An antibody against a charged helical face of a tRNA-modifying enzyme

The site chosen here poses a problem of mixed charge: basic and acidic side chains stand close together on its helices, with a few apolar residues among them and in the nearby loops. A binder must answer each charge with its opposite and still find some apolar surface to cover. The target was the N-terminal MTTase domain of tRNA-2-methylthio-N(6)-dimethylallyladenosine synthase from Ehrlichia chaffeensis. The structures and the effects on binding described here are all computed, not measured, and remain untested by experiment.

Target sequence: QGLYIKSYGCQMNVYDSLIMENIIKPLGFTVVNEPSEANIVILNTCHIREKASEKLYSELGKMRKIQETKDLTIVVAGCVAQAEGEQIFARAPFVDIVVGPQSIHTLPELIIKARR

The helices of the site present basic K62, R64 and K65 beside acidic E59 and E68, with S36, I66 and T69 among them, while the loops add E34, P93 and F94. The starting binder was an antibody Fv, numbered sequentially along each chain, with H: marking the heavy chain and L: the light chain.

Starting sequence: VH: QVQLTESGPGLVAPSQSLSITCTVSGFSLTRSSVHWVRQPPGKGLEWLVVIWSRGDTDYNSALKSRLSISKDNSKSQVFLKMNSLQTDDTAMYYCARGGTFDYWGQGTTLTVSS VL: DIELTQSPATLSVTPGDSVSLSCRASQSVENHLHWYQQKSHESPRLLIKYAKTLASGIPSRFSGSGSGTDFTLSINSVETEDFGMYFCQQDESDAYTFGGGTKLEIK

Predicted complex (target, then binder):
């Protein structure tokens, strides 16, 4: 089972991405380099500029197309997740999990629930 | 045993509207998207529109003012409407299952002629 | 919109030849490039997804390569059933586009 994490922006996002990788791997996932090979995709963004928000939705559009071809759980993490919250579900209803930086430790439980 | 089947009027006069239906089986419209793609005689393929599993849509921007798509999940039907038909809308119209278009219908021919 | 340019427009070959068909994108589509075959009077048939992955039921003589803007469909030892039209298609953007096609015909 593949895990793909794409991080945008600052050094804090890189640190959070490493944490997320470490807490998800024990669920039986290995990191992959292409989202088309993944069963979990995490888009981890730093909300420094408004352009980061539009980049997120552009990337989510690409993930939606992959989700149509395979079992794919789509996660939005990072500062944008905290800042936009439920707006992410409104604009991208196909997203499975939205988690802010202070809640990344809950990802294993959220993933288990979303994947049943 | 995924199957898509298009049905439409065949011949339509200019300025009129097209309504064509894609009937699907072997998969659920609540789990998969459906696209419409057309092909003028002897020419290539042109993507028109998608209806996503949740009901939202994306349109070819050049045709968006004339197109609408809807579906009835319980009847496994997707409906395409195109207004203000012109002779250059003459083409084979296909529906295809979303993602990588792994299944296509046989197509239905639309001729726009007086 | 992302323009896909296929070359050559027509490729005339003898069964048994090996061939390569080109698709070039006007901007990067990463690996979001797919290939279809269309025989005369038939619907398109998916051959290759995500640049390199063979679709279900497609013979191994077909293969795909490339990423970004430059993509190739290869047919190793063309068979008589392979003659027809070949289209590339991208879905990296929300404006899905197809290439103009390459006709593979018997010499």
């Amino acid at each position: 089972q593949g895990l793909y994490i794409k991080s945008y922006g600052c050094q804090m996002n890189v640190y959070d991405s490493l944490i997320m990788e470490n807490i998800i791997k024990p669920l039986g996932f290995t990191v992959v380099n292409e989202p088309s090979e993944a069963n979990i995709v995490i888009l981890n963004t730093c909300h420094i500029r408004e352009k980061a928000s539009e980049k997120l939705y552009s990337e989510l559009g690409k993930m939606r197309k992959i989700q149509e071809t395979k079992d794919l759980t789509i996660v939005v993490a990072g500062c944008v997740a905290q800042a936009e919250g439920e707006q992410i579900f409104a604009r991208a209803p196909f997203v499975d999990i939205v988690v802010g930086p202070q809640s990344i430790h809950t990802l294993p439980e959220l993933i288990i629930k979303a994947r049943r | 045993q995924v199957q898509l089947t298009e049905s439409g009027p065949g011949l339509v006069a200019p300025s009129q509207s097209l309504s064509i239906t894609c009937t699907v089986s072997g998969f659920s419209l609540t789990r998969s998207s459906v696209h419409w793609v057309r092909q003028p005689p002897g020419k290539g393929l042109e993507w028109l529109v998608v209806i996503w599993s949740r009901g939202d849509t994306d349109y070819n921007s050049a045709l968006k003012s004339r197109l609408s798509i809807s579906k009835d999940n319980s009847k496994s039907q997707v409906f395409l409407k195109m207004n203000s038909l012109q002779t250059d809308d003459t083409a084979m119209y296909y529906c295809a299952r979303g993602g990588t278009f792994d299944y296509w219908g046989q197509g239905t021919t639309l001729t726009v002629s007086s | 919109d992302i323009e896909l340019t296929q070359s050559p427009a027509t490729l005339s070959v003898t069964p048994g030849d090996s061939v390569s068909l080109s698709c070039r994108a006007s901007q990067s589509v990463e690996n979001h490039l797919h290939w279809y075959q269309q025989k005369s009077h038939e619907s398109p048939r998916l051959l290759i997804k995500y640049a390199k992955t063979l679709a279900s039921g497609i013979p191994s003589r077909f293969s795909g390569s490339g990423s970004g803007t430059d993509f190739t469909l290869s047919i190793n030892s063309v068979e008589t059933e392979d003659f027809g039209m070949y289209f590339c298609q991208q879905d990296e953007s929300d404006a899905y586009t197809f290439g103009g096609g390459t006709k593979l015909e018997i010499k």

In the starting model, H:S33 hydrogen-bonded to the target's E68, H:W52 lay against R64 and E68, H:R54 bonded to the backbone of P93, and H:D56 formed a salt bridge with R64. The light chain worked mostly on the lysines: L:E30 and L:E92 paired with K62, and L:D94 with K65. L:D91 and L:S93 offered backbone hydrogen bonds to K65, which L:Y96 also covered. L:N31 bonded to S36, L:H32 sat on K62 and I66, and L:Y50 sat on S36 and I66.

The first variant combined H:G98H in CDR-H3 with L:D94E in CDR-L3, and was expected to hurt binding badly, so the template was kept. H:G98 had made only marginal contact with the target's E68, whereas L:D94 held a salt bridge to K65. The model gave no reliable placement for the variant, so its new contacts could not be read. L:D94E preserved the charge but lengthened the side chain, and H:G98H put a ring where there had been none; the pair does not show which mattered.

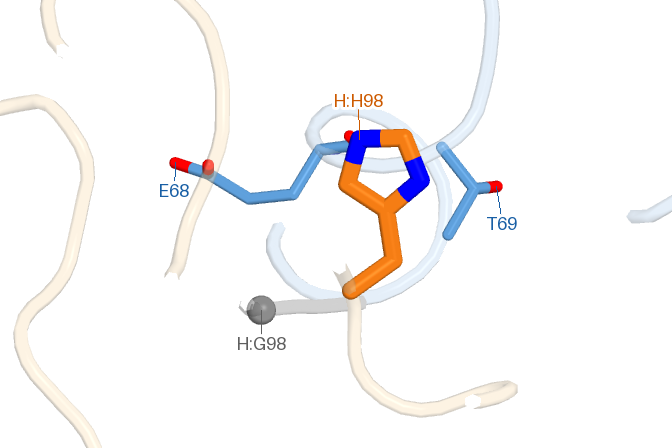
H:G98H near the target's E68 and T69, with the old side chain in gray, the new one in orange and the target's residues in blue. Dashes in these pictures mark polar contacts in a single prediction; the description keeps to bonds found in a majority of the models.

Next came H:D56E in CDR-H2 with L:N31T in CDR-L1. This pair, too, was expected to hurt badly and was dropped. In the template, H:D56 paired with the target's R64 and L:N31 hydrogen-bonded to S36. Both swaps were chemically mild, one keeping the acid and the other keeping a polar group, yet the variant had no trustworthy pose. A change in side-chain size may have been poorly tolerated at one position or both.

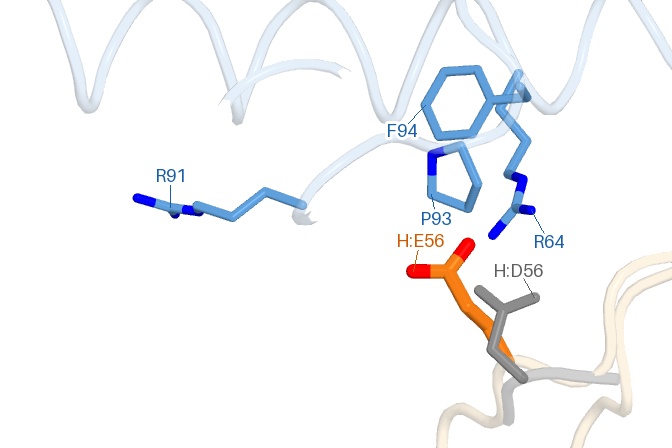
H:D56E, laid onto the earlier design's pose, near the target's R64, R91, P93 and F94.

H:S32K and H:S33N, neighbours in CDR-H1, were then introduced together. The variant was expected to help, and it became the template. H:S32 had hardly met the target's E68; H:K32 now hydrogen-bonded to that residue's backbone. H:N33 kept both hydrogen bonds of the old serine to E68 and added packing against it. H:S53 gained a backbone hydrogen bond to E68, while H:R54 lost its bond to the backbone of P93. A basic residue beside an acidic one is a sensible match, though the gain belongs to the pair.

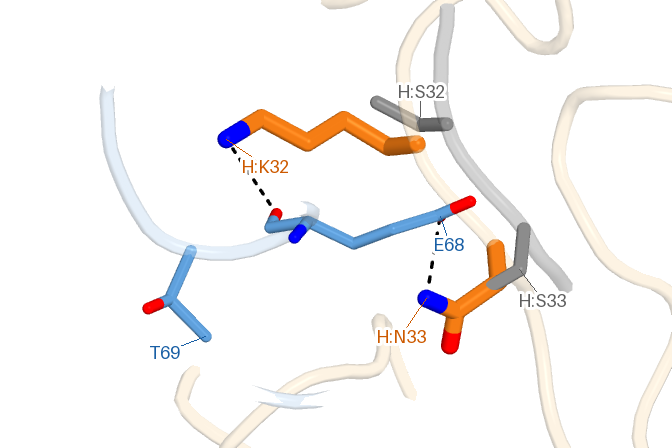
H:S33N and H:S32K near the target's E68 and T69.

On this new template, H:R54I in CDR-H2 was joined to L:H32Y in CDR-L1, and binding was expected to suffer greatly; the template stood. H:R54 had been resting against the target's P93, and L:H32 against K62 and I66. No dependable pose emerged. Neither replacement is an obvious mismatch, since isoleucine can pack on proline and tyrosine on isoleucine, so the contacts leave the result unexplained.

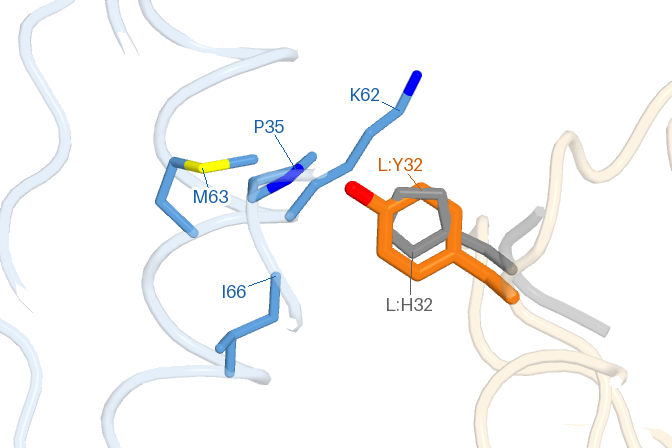
L:H32Y near the target's P35, K62, M63 and I66.

H:R54Y was tried alone on the same template. It was expected to hurt badly and was not carried forward. The arginine's packing on the target's P93 was its only listed contact, and an aromatic ring might have been thought a fair substitute. The variant could not be placed with confidence, however, and the contacts do not say why.

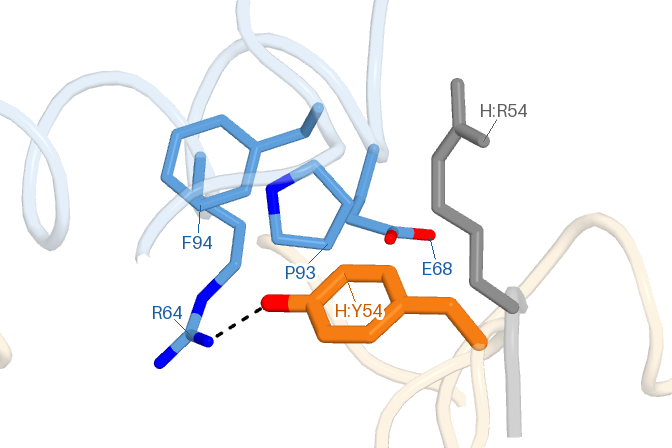
H:R54Y near the target's R64, E68, P93 and F94.

In the following variant, H:D56I in CDR-H2 accompanied L:S93D in CDR-L3. A large loss was expected, and the template remained unchanged. H:D56 had held its salt bridge to the target's R64, which isoleucine, having no charge, cannot form. L:S93 had used its backbone to bond to K65. Adding an acid near a lysine looks reasonable on charge alone, but the pose was unreliable and the two effects cannot be separated.

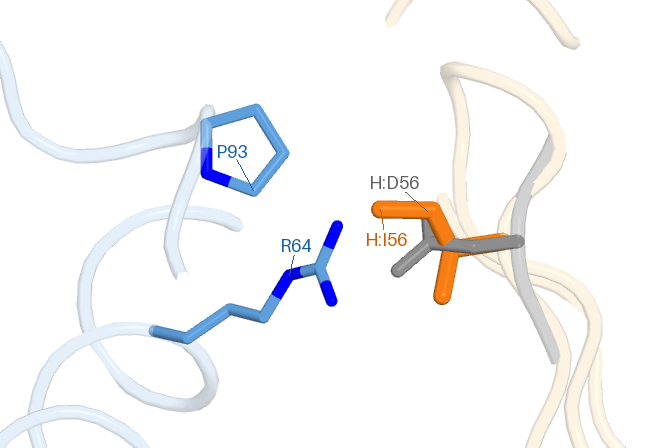
H:D56I, laid onto the earlier design's pose, near the target's R64 and P93.

H:K32G in CDR-H1 and H:G99A in CDR-H3 came next. Together they were expected to hurt, less drastically than the preceding pair, and were set aside. Glycine at 32 gave up the lysine's hydrogen bond to the backbone of the target's E68, while H:A99 newly packed on K65. The whole pose shifted: H:R54 found a salt bridge with D96 and H:D58 one with R64, but L:Y50 left S36 and I66, and L:S93 lost its backbone bond to K65. The new salt bridges apparently did not repay those losses.

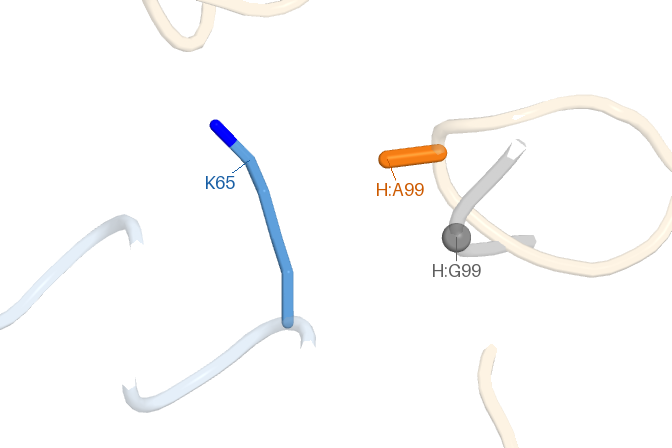
H:G99A near the target's K65, with the old binder laid onto the new pose.

H:N33S, which restored the original serine in CDR-H1, was paired with L:E92Y in CDR-L3. The variant was expected to help and became the template. H:S33 retained both hydrogen bonds to the target's E68 but not the asparagine's packing. L:Y92 gave up the glutamate's salt bridge with K62 yet still packed on it, as an aromatic ring can on a lysine. Elsewhere, H:R54 regained its bond to the backbone of P93 and H:G99 gained a backbone hydrogen bond to E68, while H:S53 lost its bonds to E68. The benefit cannot be assigned to either swap.

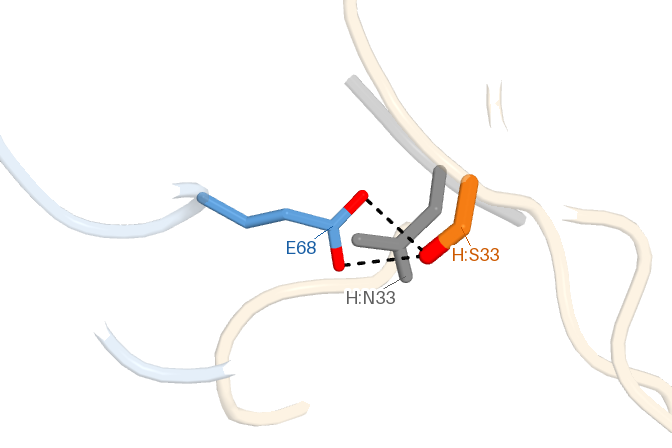
H:N33S near the target's E68.

H:G98A and L:D94N, both in third CDR loops, were combined on the new template. They were expected to hurt badly, and neither was kept. H:A98 packed on the target's E68, where glycine had made little contact, but the neighbouring H:G99 lost its backbone bond to E68. L:N94 still hydrogen-bonded to K65, though without the charge that had made the aspartate's contact a salt bridge. Either loss could have contributed.

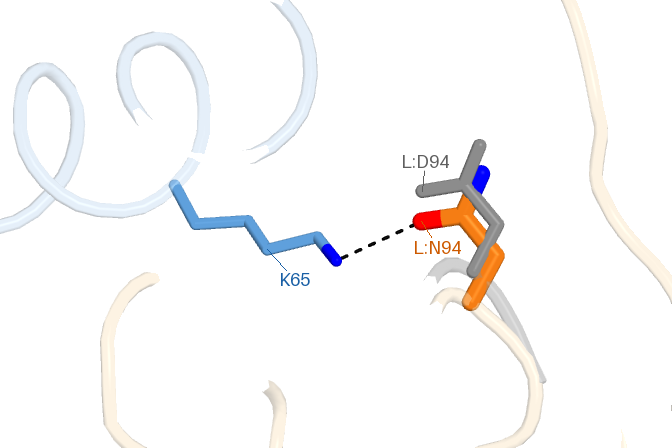
L:D94N near the target's K65.

L:Y50D, a single swap in CDR-L2, was expected to hurt binding severely. The template kept its tyrosine, which packed on the target's S36 and I66. Aspartate is smaller and charged, and so a poor partner for isoleucine; that probably explains much of the loss, although the variant's pose was too uncertain to show its contacts.

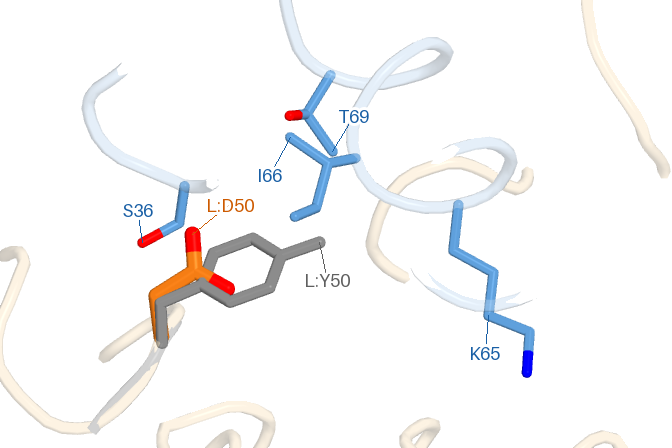
L:Y50D, laid onto the earlier design's pose, near the target's S36, K65, I66 and T69.

L:D91S and L:D94Q altered two CDR-L3 positions facing the target's K65. Again the expected harm was large, and the template was retained. L:D91 had packed on K65 and bonded to it through its backbone, while L:D94 had supplied a salt bridge. The swaps removed two negative charges beside a lysine, a plausible cause of the loss, but with no confident placement their shares remain unknown.

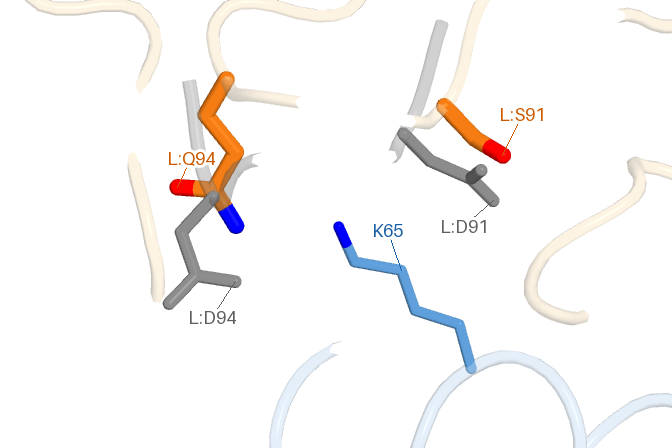
L:D91S and L:D94Q near the target's K65.

L:D94E was then tested by itself and was expected to hurt, though not severely; the aspartate stayed. The salt bridge to the target's K65 survived the swap. L:Y92 gained a hydrogen bond to K62 and H:T100 packed on T69, but H:W52 no longer packed on K65. L:E30 also moved away from E59, which should have eased a repulsion. The longer acid may have fitted less well, since charge alone was evidently not enough.

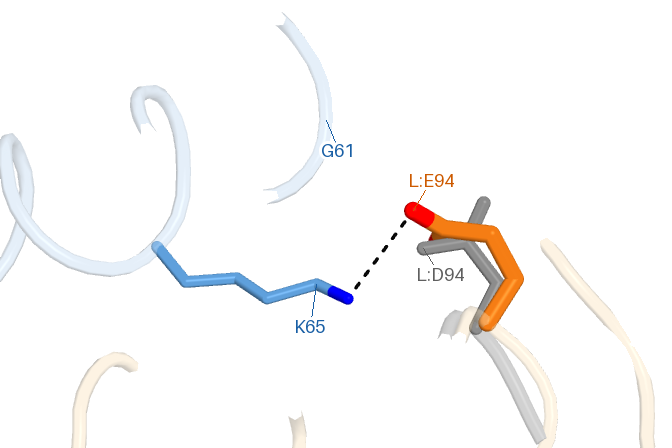
L:D94E near the target's G61 and K65.

L:S93Q, next to that position in CDR-L3, was expected to hurt badly and was rejected. The backbone hydrogen bond to the target's K65 persisted, and L:Y92 gained one to K62. Against this, H:W52 lost its packing on K65 and L:H32 its packing on K62, while L:E30 no longer sat close to E59. The bulk of glutamine may have disturbed the surrounding contacts even though its own backbone bond held.

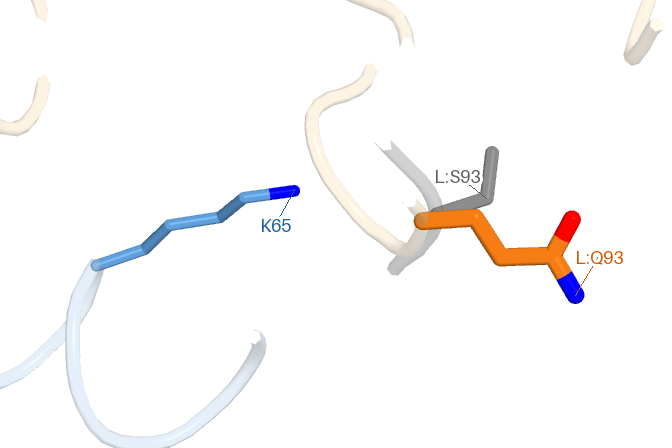
L:S93Q near the target's K65.

H:R31Y in CDR-H1 was joined to L:Y92F in CDR-L3, with a large loss expected and no change to the template. H:R31 had made only slight contact with the target's E68, and L:Y92 had packed on K62. Phenylalanine keeps the ring and loses only the hydroxyl, while H:R31Y removes a positive charge near an acid. The pose was not dependable, and the earlier contacts do not account for so large an effect.

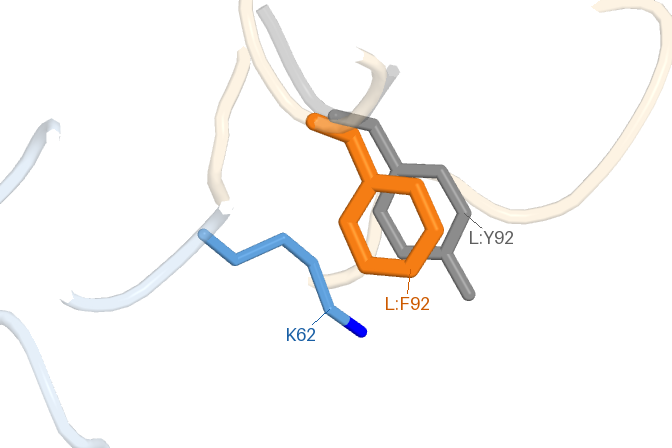
L:Y92F, laid onto the earlier design's pose, near the target's K62.

H:G99S, a single swap in CDR-H3, was expected to hurt, and glycine was retained. The backbone hydrogen bond to the target's E68 remained, and the serine also packed on K65. On contacts alone this looks like a gain, so they do not explain the result; possibly even a small side chain was unwelcome there.

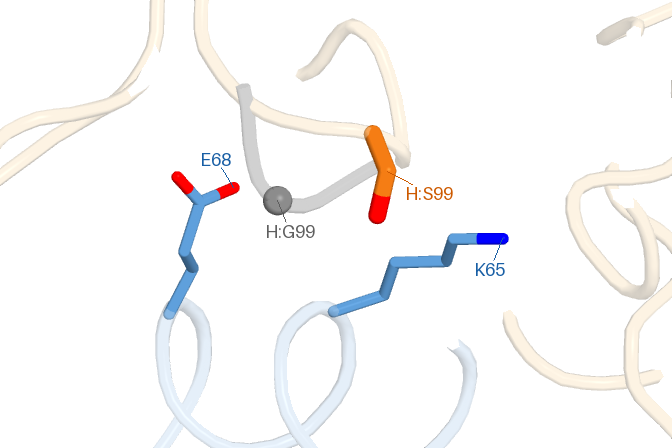
H:G99S near the target's K65 and E68, with the old binder laid onto the new pose.

H:K32N in CDR-H1 and H:R54Q in CDR-H2 were made together, and binding was expected to stay about the same, so the template did not change. H:N32 lost the lysine's hydrogen bond to the backbone of the target's E68 and kept only marginal contact. H:Q54 gave up the arginine's bond to the backbone of P93 but still packed on that proline and hydrogen-bonded to R64. That new bond may have offset the losses.

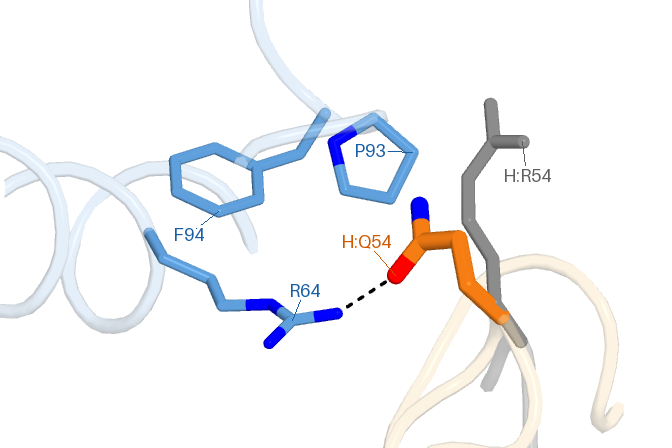
H:R54Q near the target's R64, P93 and F94.

H:R54Y returned as a single swap, now on the template carrying H:S33 and L:Y92. Here it was expected to help, and it was carried forward. The arginine's hydrogen bond to the backbone of the target's P93 disappeared, but the tyrosine packed on both P93 and F94. An aromatic ring suits that apolar pair. The same swap had been expected to hurt badly on the earlier template, so its value seems to depend on the surrounding residues, in a way the contacts do not reveal.

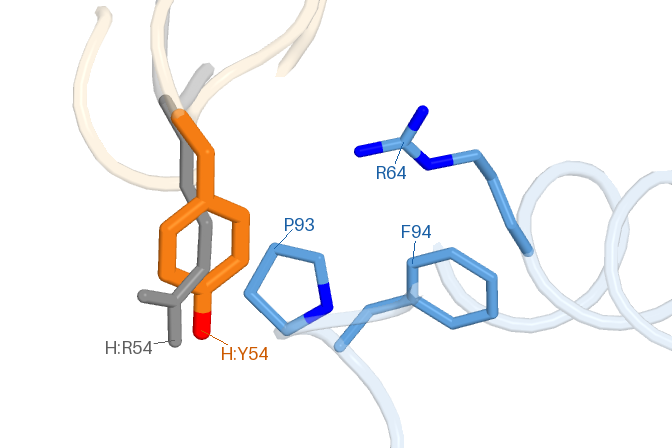
H:R54Y near the target's R64, P93 and F94.

H:G98R in CDR-H3 was expected to hurt badly, and the template kept its glycine. The arginine hydrogen-bonded to the backbone of the target's E68 and packed on E68 and T69, but H:G99 lost its own backbone bond to E68. The new contacts evidently did not compensate; the large side chain may have disturbed the loop.

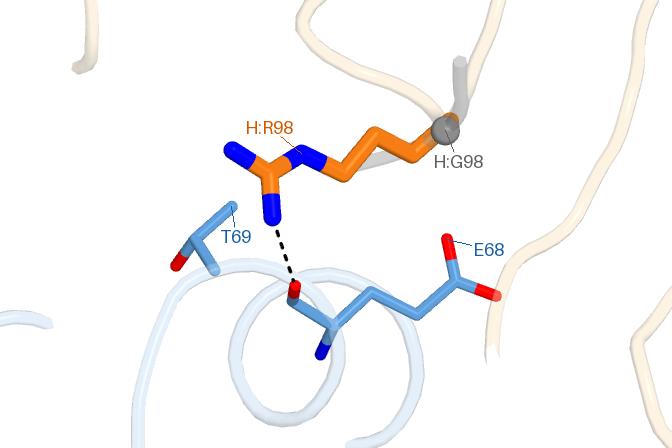
H:G98R near the target's E68 and T69.

The best design was therefore the variant that differed from the start by H:S32K, H:R54Y and L:E92Y. It was expected to bind far better than the starting Fv, and its modelled interface was confident.

Final sequence: VH: QVQLTESGPGLVAPSQSLSITCTVSGFSLTRKSVHWVRQPPGKGLEWLVVIWSYGDTDYNSALKSRLSISKDNSKSQVFLKMNSLQTDDTAMYYCARGGTFDYWGQGTTLTVSS VL: DIELTQSPATLSVTPGDSVSLSCRASQSVENHLHWYQQKSHESPRLLIKYAKTLASGIPSRFSGSGSGTDFTLSINSVETEDFGMYFCQQDYSDAYTFGGGTKLEIK

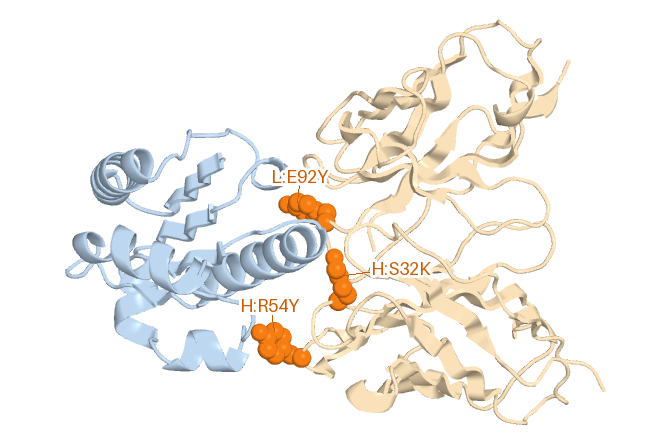
The whole final complex, with the target in pale blue, the binder in pale orange and the side chains that differ from the start as orange spheres.

Taken together, the predictions favored a binder that matched this site's charges with side chains of suitable size. For the target's K65, they favored aspartate at L:94: glutamate alone was expected to hurt despite keeping the salt bridge, and the uncharged replacements fared badly, though only in company. L:D91 also faced K65, but was altered only alongside L:94. At L:93 a small serine was preferred to glutamine. H:D56 appeared to suit R64, with the caution that both its replacements were tested in pairs. Tyrosine at L:50 was favored for covering S36 and I66, and aspartate there was to be avoided. Tyrosine at L:92 packed on K62 in the best design, but its benefit was never isolated.

Around E68, H:33 accepted serine or asparagine within improving pairs, and lysine at H:32 was useful but perhaps not essential. The neighbouring glycines were best left alone: arginine at H:98 and serine at H:99 were each expected to hurt, even while adding contacts. Near P93 and F94, tyrosine at H:54 was favored only in the later setting, so a swap rejected on one template may merit another trial when its surroundings change. Above all, a longer list of contacts did not guarantee a better prediction.